The starting design is a nanobody modelled against a pyridoxamine 5'-phosphate oxidase family protein from Nocardiaceae. Structures and binding changes alike are computed, and none is measured.

Target sequence: MKSLEEKQQFLSELHVGVLAVGRGDRAPFATPIWYDYTPAGTLRIWTARNSAKAKLIAAAGTFSFVVQDEQPPYKFVRAEGSVVGTTDATNAVTREIARRYVSEEEVPQYVEINEQDDYIIIEMLPERFIGIEG

Starting nanobody: QVQLQESGGGLVQAGGSLRLSCAASRSSISDYNMNWYRQPPGMQRELVATITRYGRTNYADSVKGRFTISRDRARNTVYLQMNSLKPEDTGVYYCNALRLADDSAPPVTYWGQGTQVTVSS

Here is the predicted structure of the unmutated complex.
């Protein structure tokens, strides 16, 4: 069994995570998604305020989030917890998230989107971590 | 998945004009934010101009007033009109399409192959 700190560290590393939220009588909504995470902190998600994704997350109020290695031994961490809230996306946070996934030369186009469109940061608090020792 | 093909590059004298085209296939450009980047010799690729799917434009300071991005939805093509060209505008120009996150995906970008622009003094 890996320690809490090891699971948090793995979640903080670069992955494209899979977010899952429930939605009543329908199959859960699940999607790959960009995020960032600092150990002992919250998951942060960048998305448009009026997206179907943002509405589903807000309505669910709880989440499950899985990250994994794409090569053997396929280590993974699942975080489960609560949606804490939303804030308007700042250019600084947009930059922080985008640079995890794209080259520095591409980051400005995401900042321009953030300046011109109505984007938010959704914060989610992991309350339980599950993982496999590697 | 959108496919992009640039054309219209070439050799031009300083002060001249050139129009680049980015023809898109397999998807409508109306679904994307469309960008032009350039890579000067020995330098990093840099964003030059943006047109959002709603038609708002933005430009790098170095090209404001000289370059104009536009699109023709009927031809599924984005253009970069480049006027008052300078030797510093020399580089490979790339068309880029950005599909922002929808219900099911993180943002995804697609690149063209690039077209060479050379501005002689």
């Amino acid at each position: 069994m890996k320690s809490l700190e090891e699971k948090q560290q793995f979640l903080s590393e670069l992955h494209v995570g899979v977010l899952a939220v429930g939605r009543g009588d329908r199959a859960p909504f699940a999607t790959p998604i960009w995020y960032d995470y600092t150990p002992a902190g919250t998951l942060r998600i960048w998305t448009a305020r009026n997206s179907a994704k943002a509405k589903l997350i807000a309505a669910a109020g709880t989440f499950s989030f899985v990250v994994q290695d794409e090569q053997p031994p396929y280590k993974f961490v699942r975080a489960e917890g609560s949606v804490v809230g939303t804030t308007d996306a700042t250019n600084a946070v947009t930059r922080e998230i985008a640079r995890r996934y794209v080259s520095e030369e591409e980051v400005p186009q995401y900042v321009e989107i953030n300046e011109q469109d109505d984007y938010i940061i959704i914060e989610m608090l992991p309350e339980r971590f599950i993982g496999i020792e590697g | 998945q959108v496919q992009l093909q640039e054309s219209g590059g070439g050799l031009v004298q300083a002060g001249g004009s050139l129009r680049l085209s980015c023809a898109a296939s397999r998807s409508s450009i109306s679904d994307y934010n469309m960008n032009w980047y350039r890579q000067p010799p020995g330098m990093q690729r840099e964003l030059v101009a943006t047109i959002t799917r709603y038609g708002r434009t933005n430009y790098a300071d170095s090209v404001k007033g000289r370059f104009t991005i536009s699109r023709d939805r009927a031809r599924n093509t984005v253009y970069l009109q480049m006027n008052s060209l300078k030797p510093e505008d020399t580089g490979v120009y790339y068309c880029n399409a950005l599909r922002l996150a929808d219900d099911s995906a993180p943002p995804v970008t697609y690149w063209g192959q690039g077209t060479q622009v050379t501005v002689s003094s």

Numbering runs sequentially along each chain, without an antibody scheme. The nanobody's framework and CDR loops lie against a helical stretch of the target, from Glu105 to Gln116. CDR3 also reaches the target's Pro32, Trp34 and Lys53. Every edit is to the nanobody, and each variant is built on and compared with the best design so far.

## Arg56 to Glu

Arg56, in CDR2, rests against the target's Gln116. What does reversing its charge with Glu do?

Prediction: The edit is harmful to modelled binding, and no reliable pose emerges. An acid may be unwelcome near the target's Glu112 and Asp117, but that is conjecture.

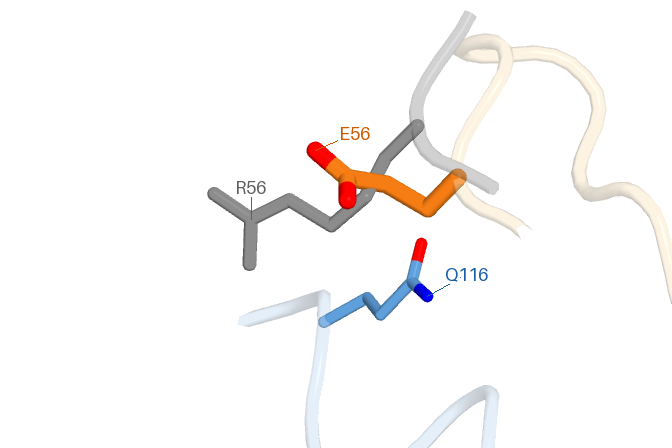
Arg56 to Glu beside Gln116, with the old side chain gray, the new one orange and target residues blue. The close-ups each come from a single predicted structure, whose polar contacts are dashed; a bond that most other predictions lack is treated as absent in the text.

## Ala105 to Gly

Ala105, in CDR3, only grazes the target's Thr31 and Pro32. How does Gly fare here?

Prediction: Gly is expected to enhance affinity and is carried forward. Its contacts stay faint, while the nanobody's Tyr54 now meets the target's Asp117. A freer backbone may help the loop settle.

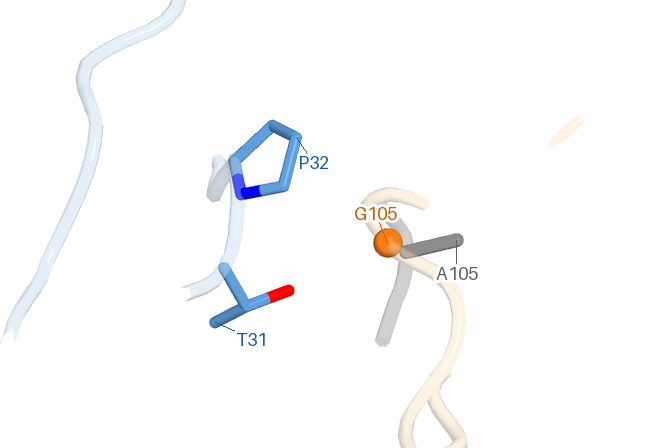
Ala105 to Gly, with the target's Thr31 and Pro32.

## Thr109 to Val

Thr109, in CDR3, lightly brushes the target's Glu106, Gln109 and Tyr110. Val has a similar shape without the hydroxyl. Does that matter?

Prediction: This is a predicted loss. Val brushes the same residues, while the nanobody loses packing from Leu47 and Asn58 but gains a hydrogen bond from Asn96. A hydroxyl probably suits these polar surroundings better than a methyl.

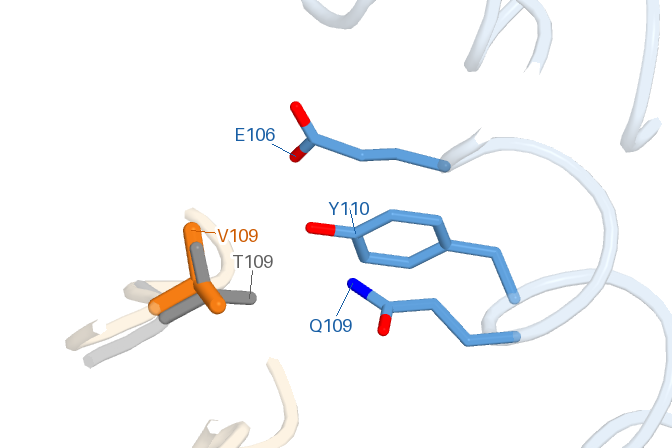
Thr109 to Val, with the target's Glu106, Gln109 and Tyr110.

## Ala101 to Met

Ala101, in CDR3, scarcely reaches the target's Thr47 and Lys53. What comes of the longer Met?

Prediction: Met is predicted to be helpful and joins the best design so far. Its backbone hydrogen-bonds to the target's Lys53, so the benefit may lie in how it positions the loop.

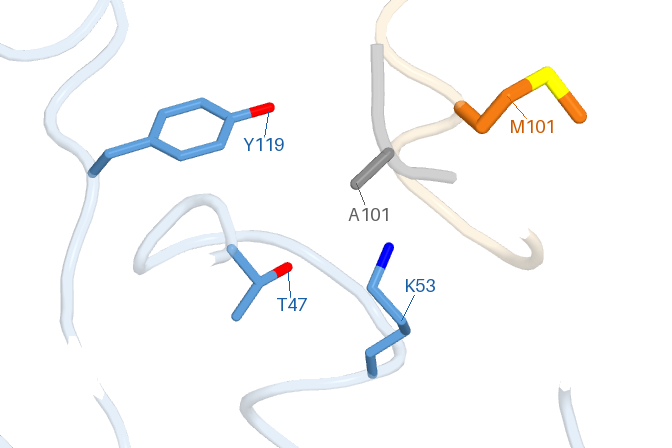
Ala101 to Met, with the target's Thr47, Lys53 and Tyr119.

## Gly105 to Ser

Gly105 now makes a backbone hydrogen bond to the target's Thr31. What happens with Ser, a small polar residue?

Prediction: Ser is expected to reduce affinity. The bond disappears, leaving faint contact with Thr31 and Pro32, and the nanobody's Thr52 leaves the target's Gln116. A side chain may disfavor the backbone shape that Gly allows.

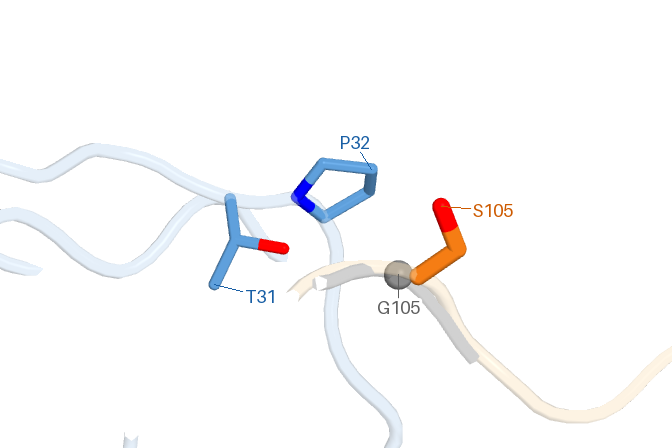
Gly105 to Ser, with the target's Thr31 and Pro32.

## Asp102 to Trp

Asp102, in CDR3, skims the target's Ser51, Ala52, Lys53 and Tyr119. How does the large aromatic Trp compare?

Prediction: The predicted loss is large. Trp lies against the target's Val16, Pro32 and Trp34 and bonds to Lys53 through its backbone, but the nanobody's Arg45 loses its salt bridge to the target's Glu105. Accommodating the ring may shift the whole binder.

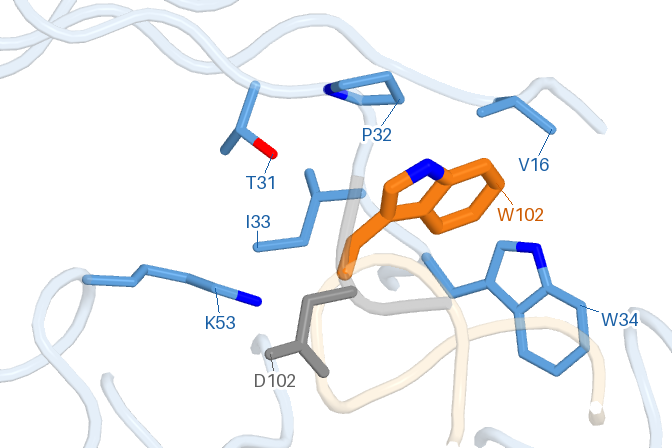
Asp102 to Trp, with the old binder laid onto the new pose and the target's Val16, Pro32, Trp34 and Lys53 among the residues drawn.

## Gly105 to Ala

With Met101 in place and Gly105 bonded to the target's Thr31, what does restoring Ala105 do?

Prediction: Ala is predicted to be very harmful. As with Ser, the bond to Thr31 goes, and a new one from the nanobody's Thr109 to the target's Glu106 does not compensate. Even a methyl seems to hinder this part of the loop.

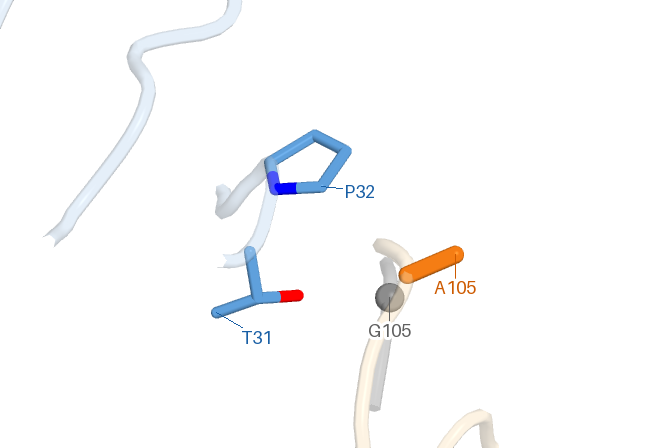
Gly105 to Ala, with the target's Thr31 and Pro32.

## Asn33 to Lys

Asn33, in CDR1, has only glancing contact with the target's Ile113 and Asp117. What does a positively charged Lys bring?

Prediction: Affinity is expected to fall sharply. Lys forms a salt bridge with the target's Glu112 and leans on Ile113, while the nanobody's Arg56 pairs with Asp117 and its Thr52 leaves Gln116. These mostly attractive changes do not explain the loss.

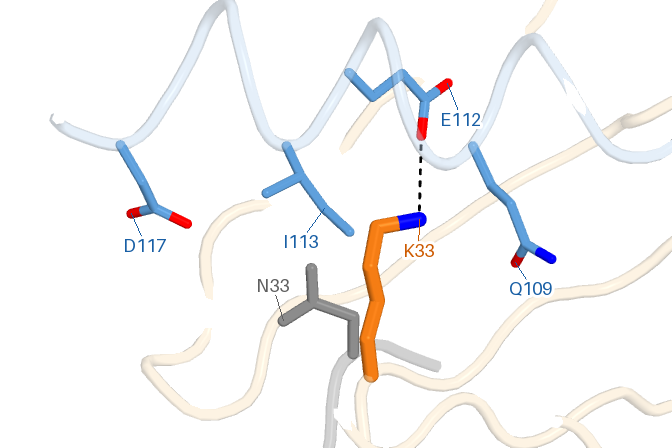
Asn33 to Lys, with the target's Gln109, Glu112, Ile113 and Asp117.

## Asn96 to Glu

Asn96, at the base of CDR3, just reaches the target's Gln109. How does the longer, acidic Glu do?

Prediction: This variant is a large predicted loss, with no trustworthy pose to inspect. Placing a negative charge near the target's Glu106 could be costly.

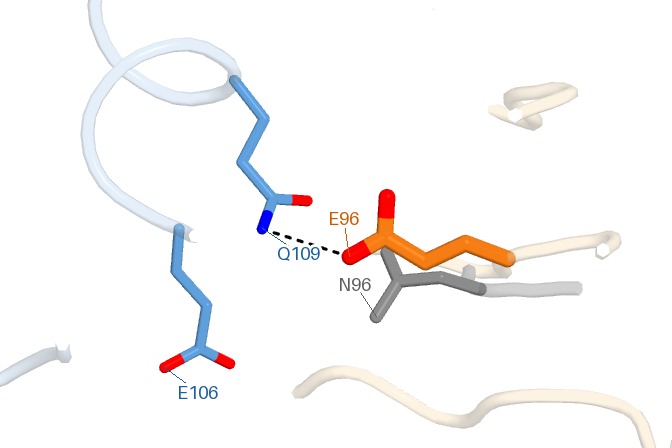
Asn96 to Glu, with the target's Glu106 and Gln109.

## Ser104 to Asn

Ser104, in CDR3, touches the target's Thr31 and Lys53 only lightly. What follows from a change to Asn, also polar but larger?

Prediction: Asn is predicted to be harmful. It grazes only Thr31, and the nanobody's Asp103 gains a bond to the target's Lys53 backbone while its Thr52 leaves Gln116. The smaller Ser may fit this turn better.

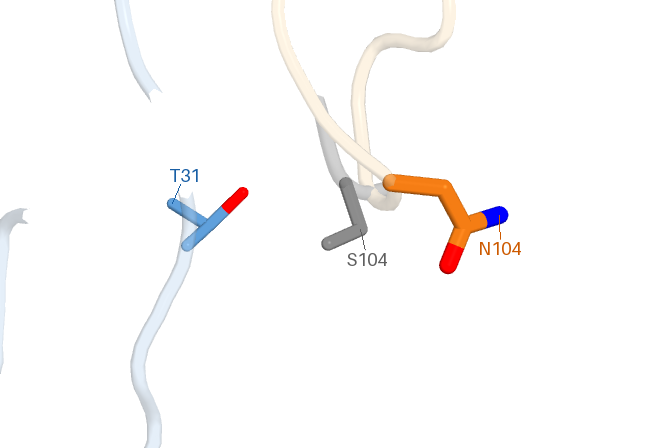
Ser104 to Asn, with the target's Thr31.

## Asn35 to Tyr

Asn35, in CDR1, hydrogen-bonds to the target's Gln109. What is the effect of an aromatic Tyr?

Prediction: Tyr brings a predicted gain and is kept. It packs against Gln109 in place of the bond. The nanobody's Tyr37 now engages the target's Glu105 and its Thr50 presses on Glu112, though its Leu47 and Thr52 lose contacts. The ring may seat the nanobody better along the helix.

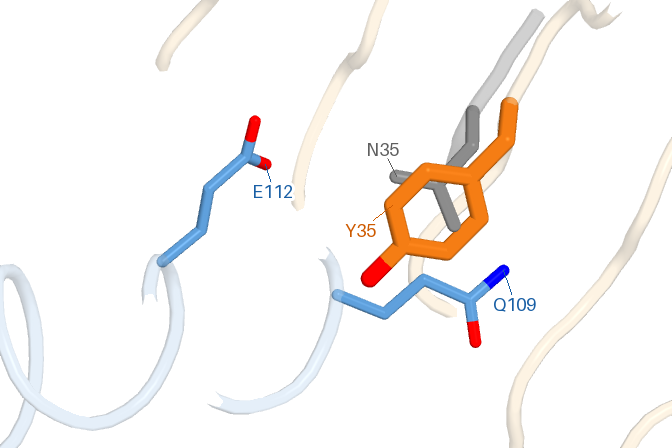
Asn35 to Tyr, with the target's Gln109 and Glu112.

## Arg56 to Glu alongside Tyr35

In the best design so far, Arg56 has no lasting contact with the target. What does Glu do in this setting?

Prediction: The edit is predicted to be harmless, with no real gain either, so Arg stays. Glu faintly touches the target's Gln116. The contrast with the earlier attempt suggests that this position matters less when it sits away from the target.

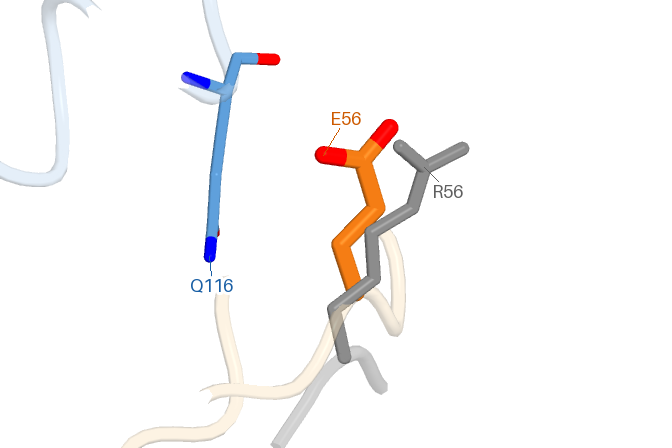
Arg56 to Glu, with the target's Gln116.

## Pro107 to Val

Pro107, in CDR3, nestles against the target's Trp34 and Tyr110. How does branched, nonpolar Val compare?

Prediction: Val is expected to enhance affinity and is carried forward. It keeps both aromatic contacts, while the backbone of the nanobody's Asp103 gains bonds to the target's Thr47 and Ala48. Releasing the proline's constraint may let CDR3 align with that strand.

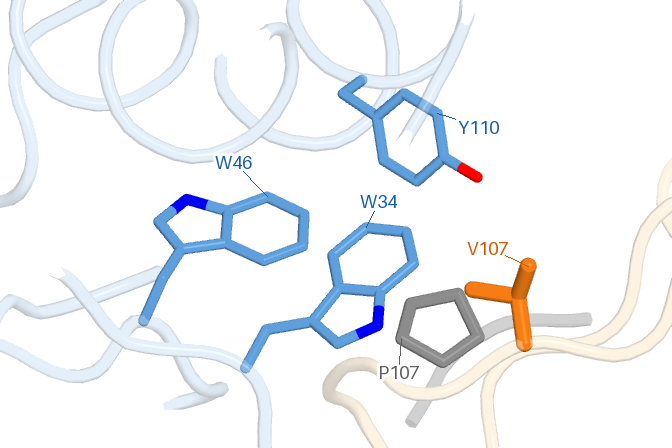
Pro107 to Val, with the target's Trp34, Trp46 and Tyr110.

## Tyr35 to Asn

Tyr35 lies against the target's Gln109. With Val107 present, what does returning to Asn do?

Prediction: A large predicted loss follows. Asn regains its bond to Gln109, but the nanobody's Tyr37 loses hold of the target's Glu105, and its Thr50 no longer bonds to Glu112. Despite new framework contacts, the ring again appears to give the better seating.

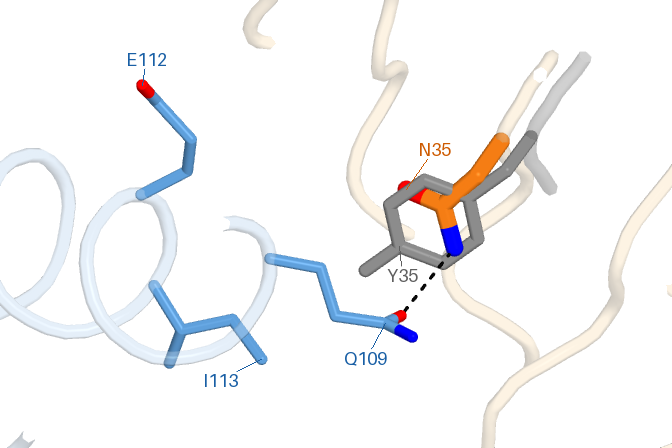
Tyr35 to Asn, with the target's Gln109, Glu112 and Ile113.

## Asp103 to Leu

Asp103, in CDR3, bonds through its backbone to the target's Thr47, Ala48 and Tyr119, and sits against Ala48 and Ser51. What happens with Leu, similar in shape but nonpolar?

Prediction: Leu is expected to reduce affinity. It turns to the target's Ile113 and gives up those bonds, while the nanobody's Leu98 and Leu100 lose packing. The nonpolar side chain probably draws the loop into a less favorable arrangement.

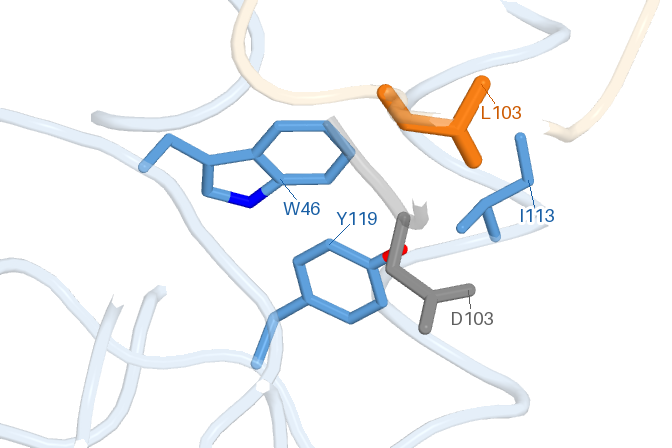
Asp103 to Leu, with the old binder laid onto the new pose and the target's Trp46, Ile113 and Tyr119 drawn.

## What the predictions favor

The best design overall combines Asn35 to Tyr, Ala101 to Met, Ala105 to Gly and Pro107 to Val. It is a large predicted gain over the start, with a confidently modelled interface.

Final nanobody: QVQLQESGGGLVQAGGSLRLSCAASRSSISDYNMYWYRQPPGMQRELVATITRYGRTNYADSVKGRFTISRDRARNTVYLQMNSLKPEDTGVYYCNALRLMDDSGPVVTYWGQGTQVTVSS

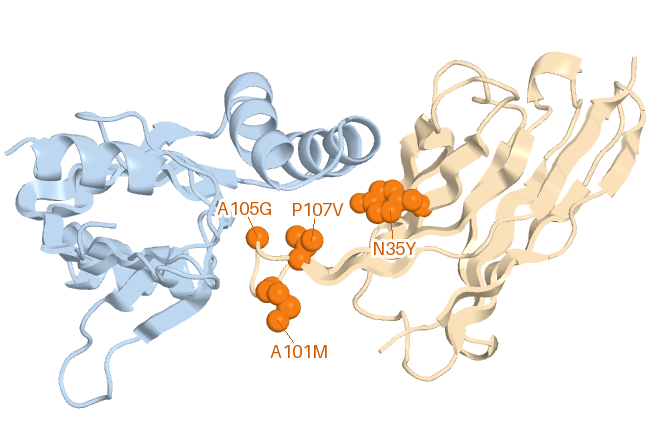
The final complex, with the target pale blue, the binder pale orange and side chains that differ from the start as orange spheres.

Along the target's helix, the predictions favor an aromatic Tyr35 against Gln109 and neutral polar residues at binder positions 33, 96 and 109. The final model also pairs the binder's Arg45 with Glu105, its Thr50 and Asn58 with Glu112, and its Arg56 with Asp117, though the value of Arg56 depends on context.

Nonpolar CDR3 residues cover the target's hydrophobic surface: Leu98 on Tyr110, Leu100 on Trp46, Ile113 and Tyr119, and Pro106 and Val107 on Trp34. Of these, only position 107 was varied. Between them, the favored loop has Met101, Asp102, Asp103, a small Ser104 and a flexible Gly105, with backbone bonds to the target's Lys53, Thr47, Ala48 and Trp34.

The predictions argue against Lys at binder position 33, Glu at 96, a side chain at 105, and nonpolar replacements at 102, 103 or 109. They favor a loop whose backbone fits the target, and an added contact or salt bridge is no guarantee of a predicted gain.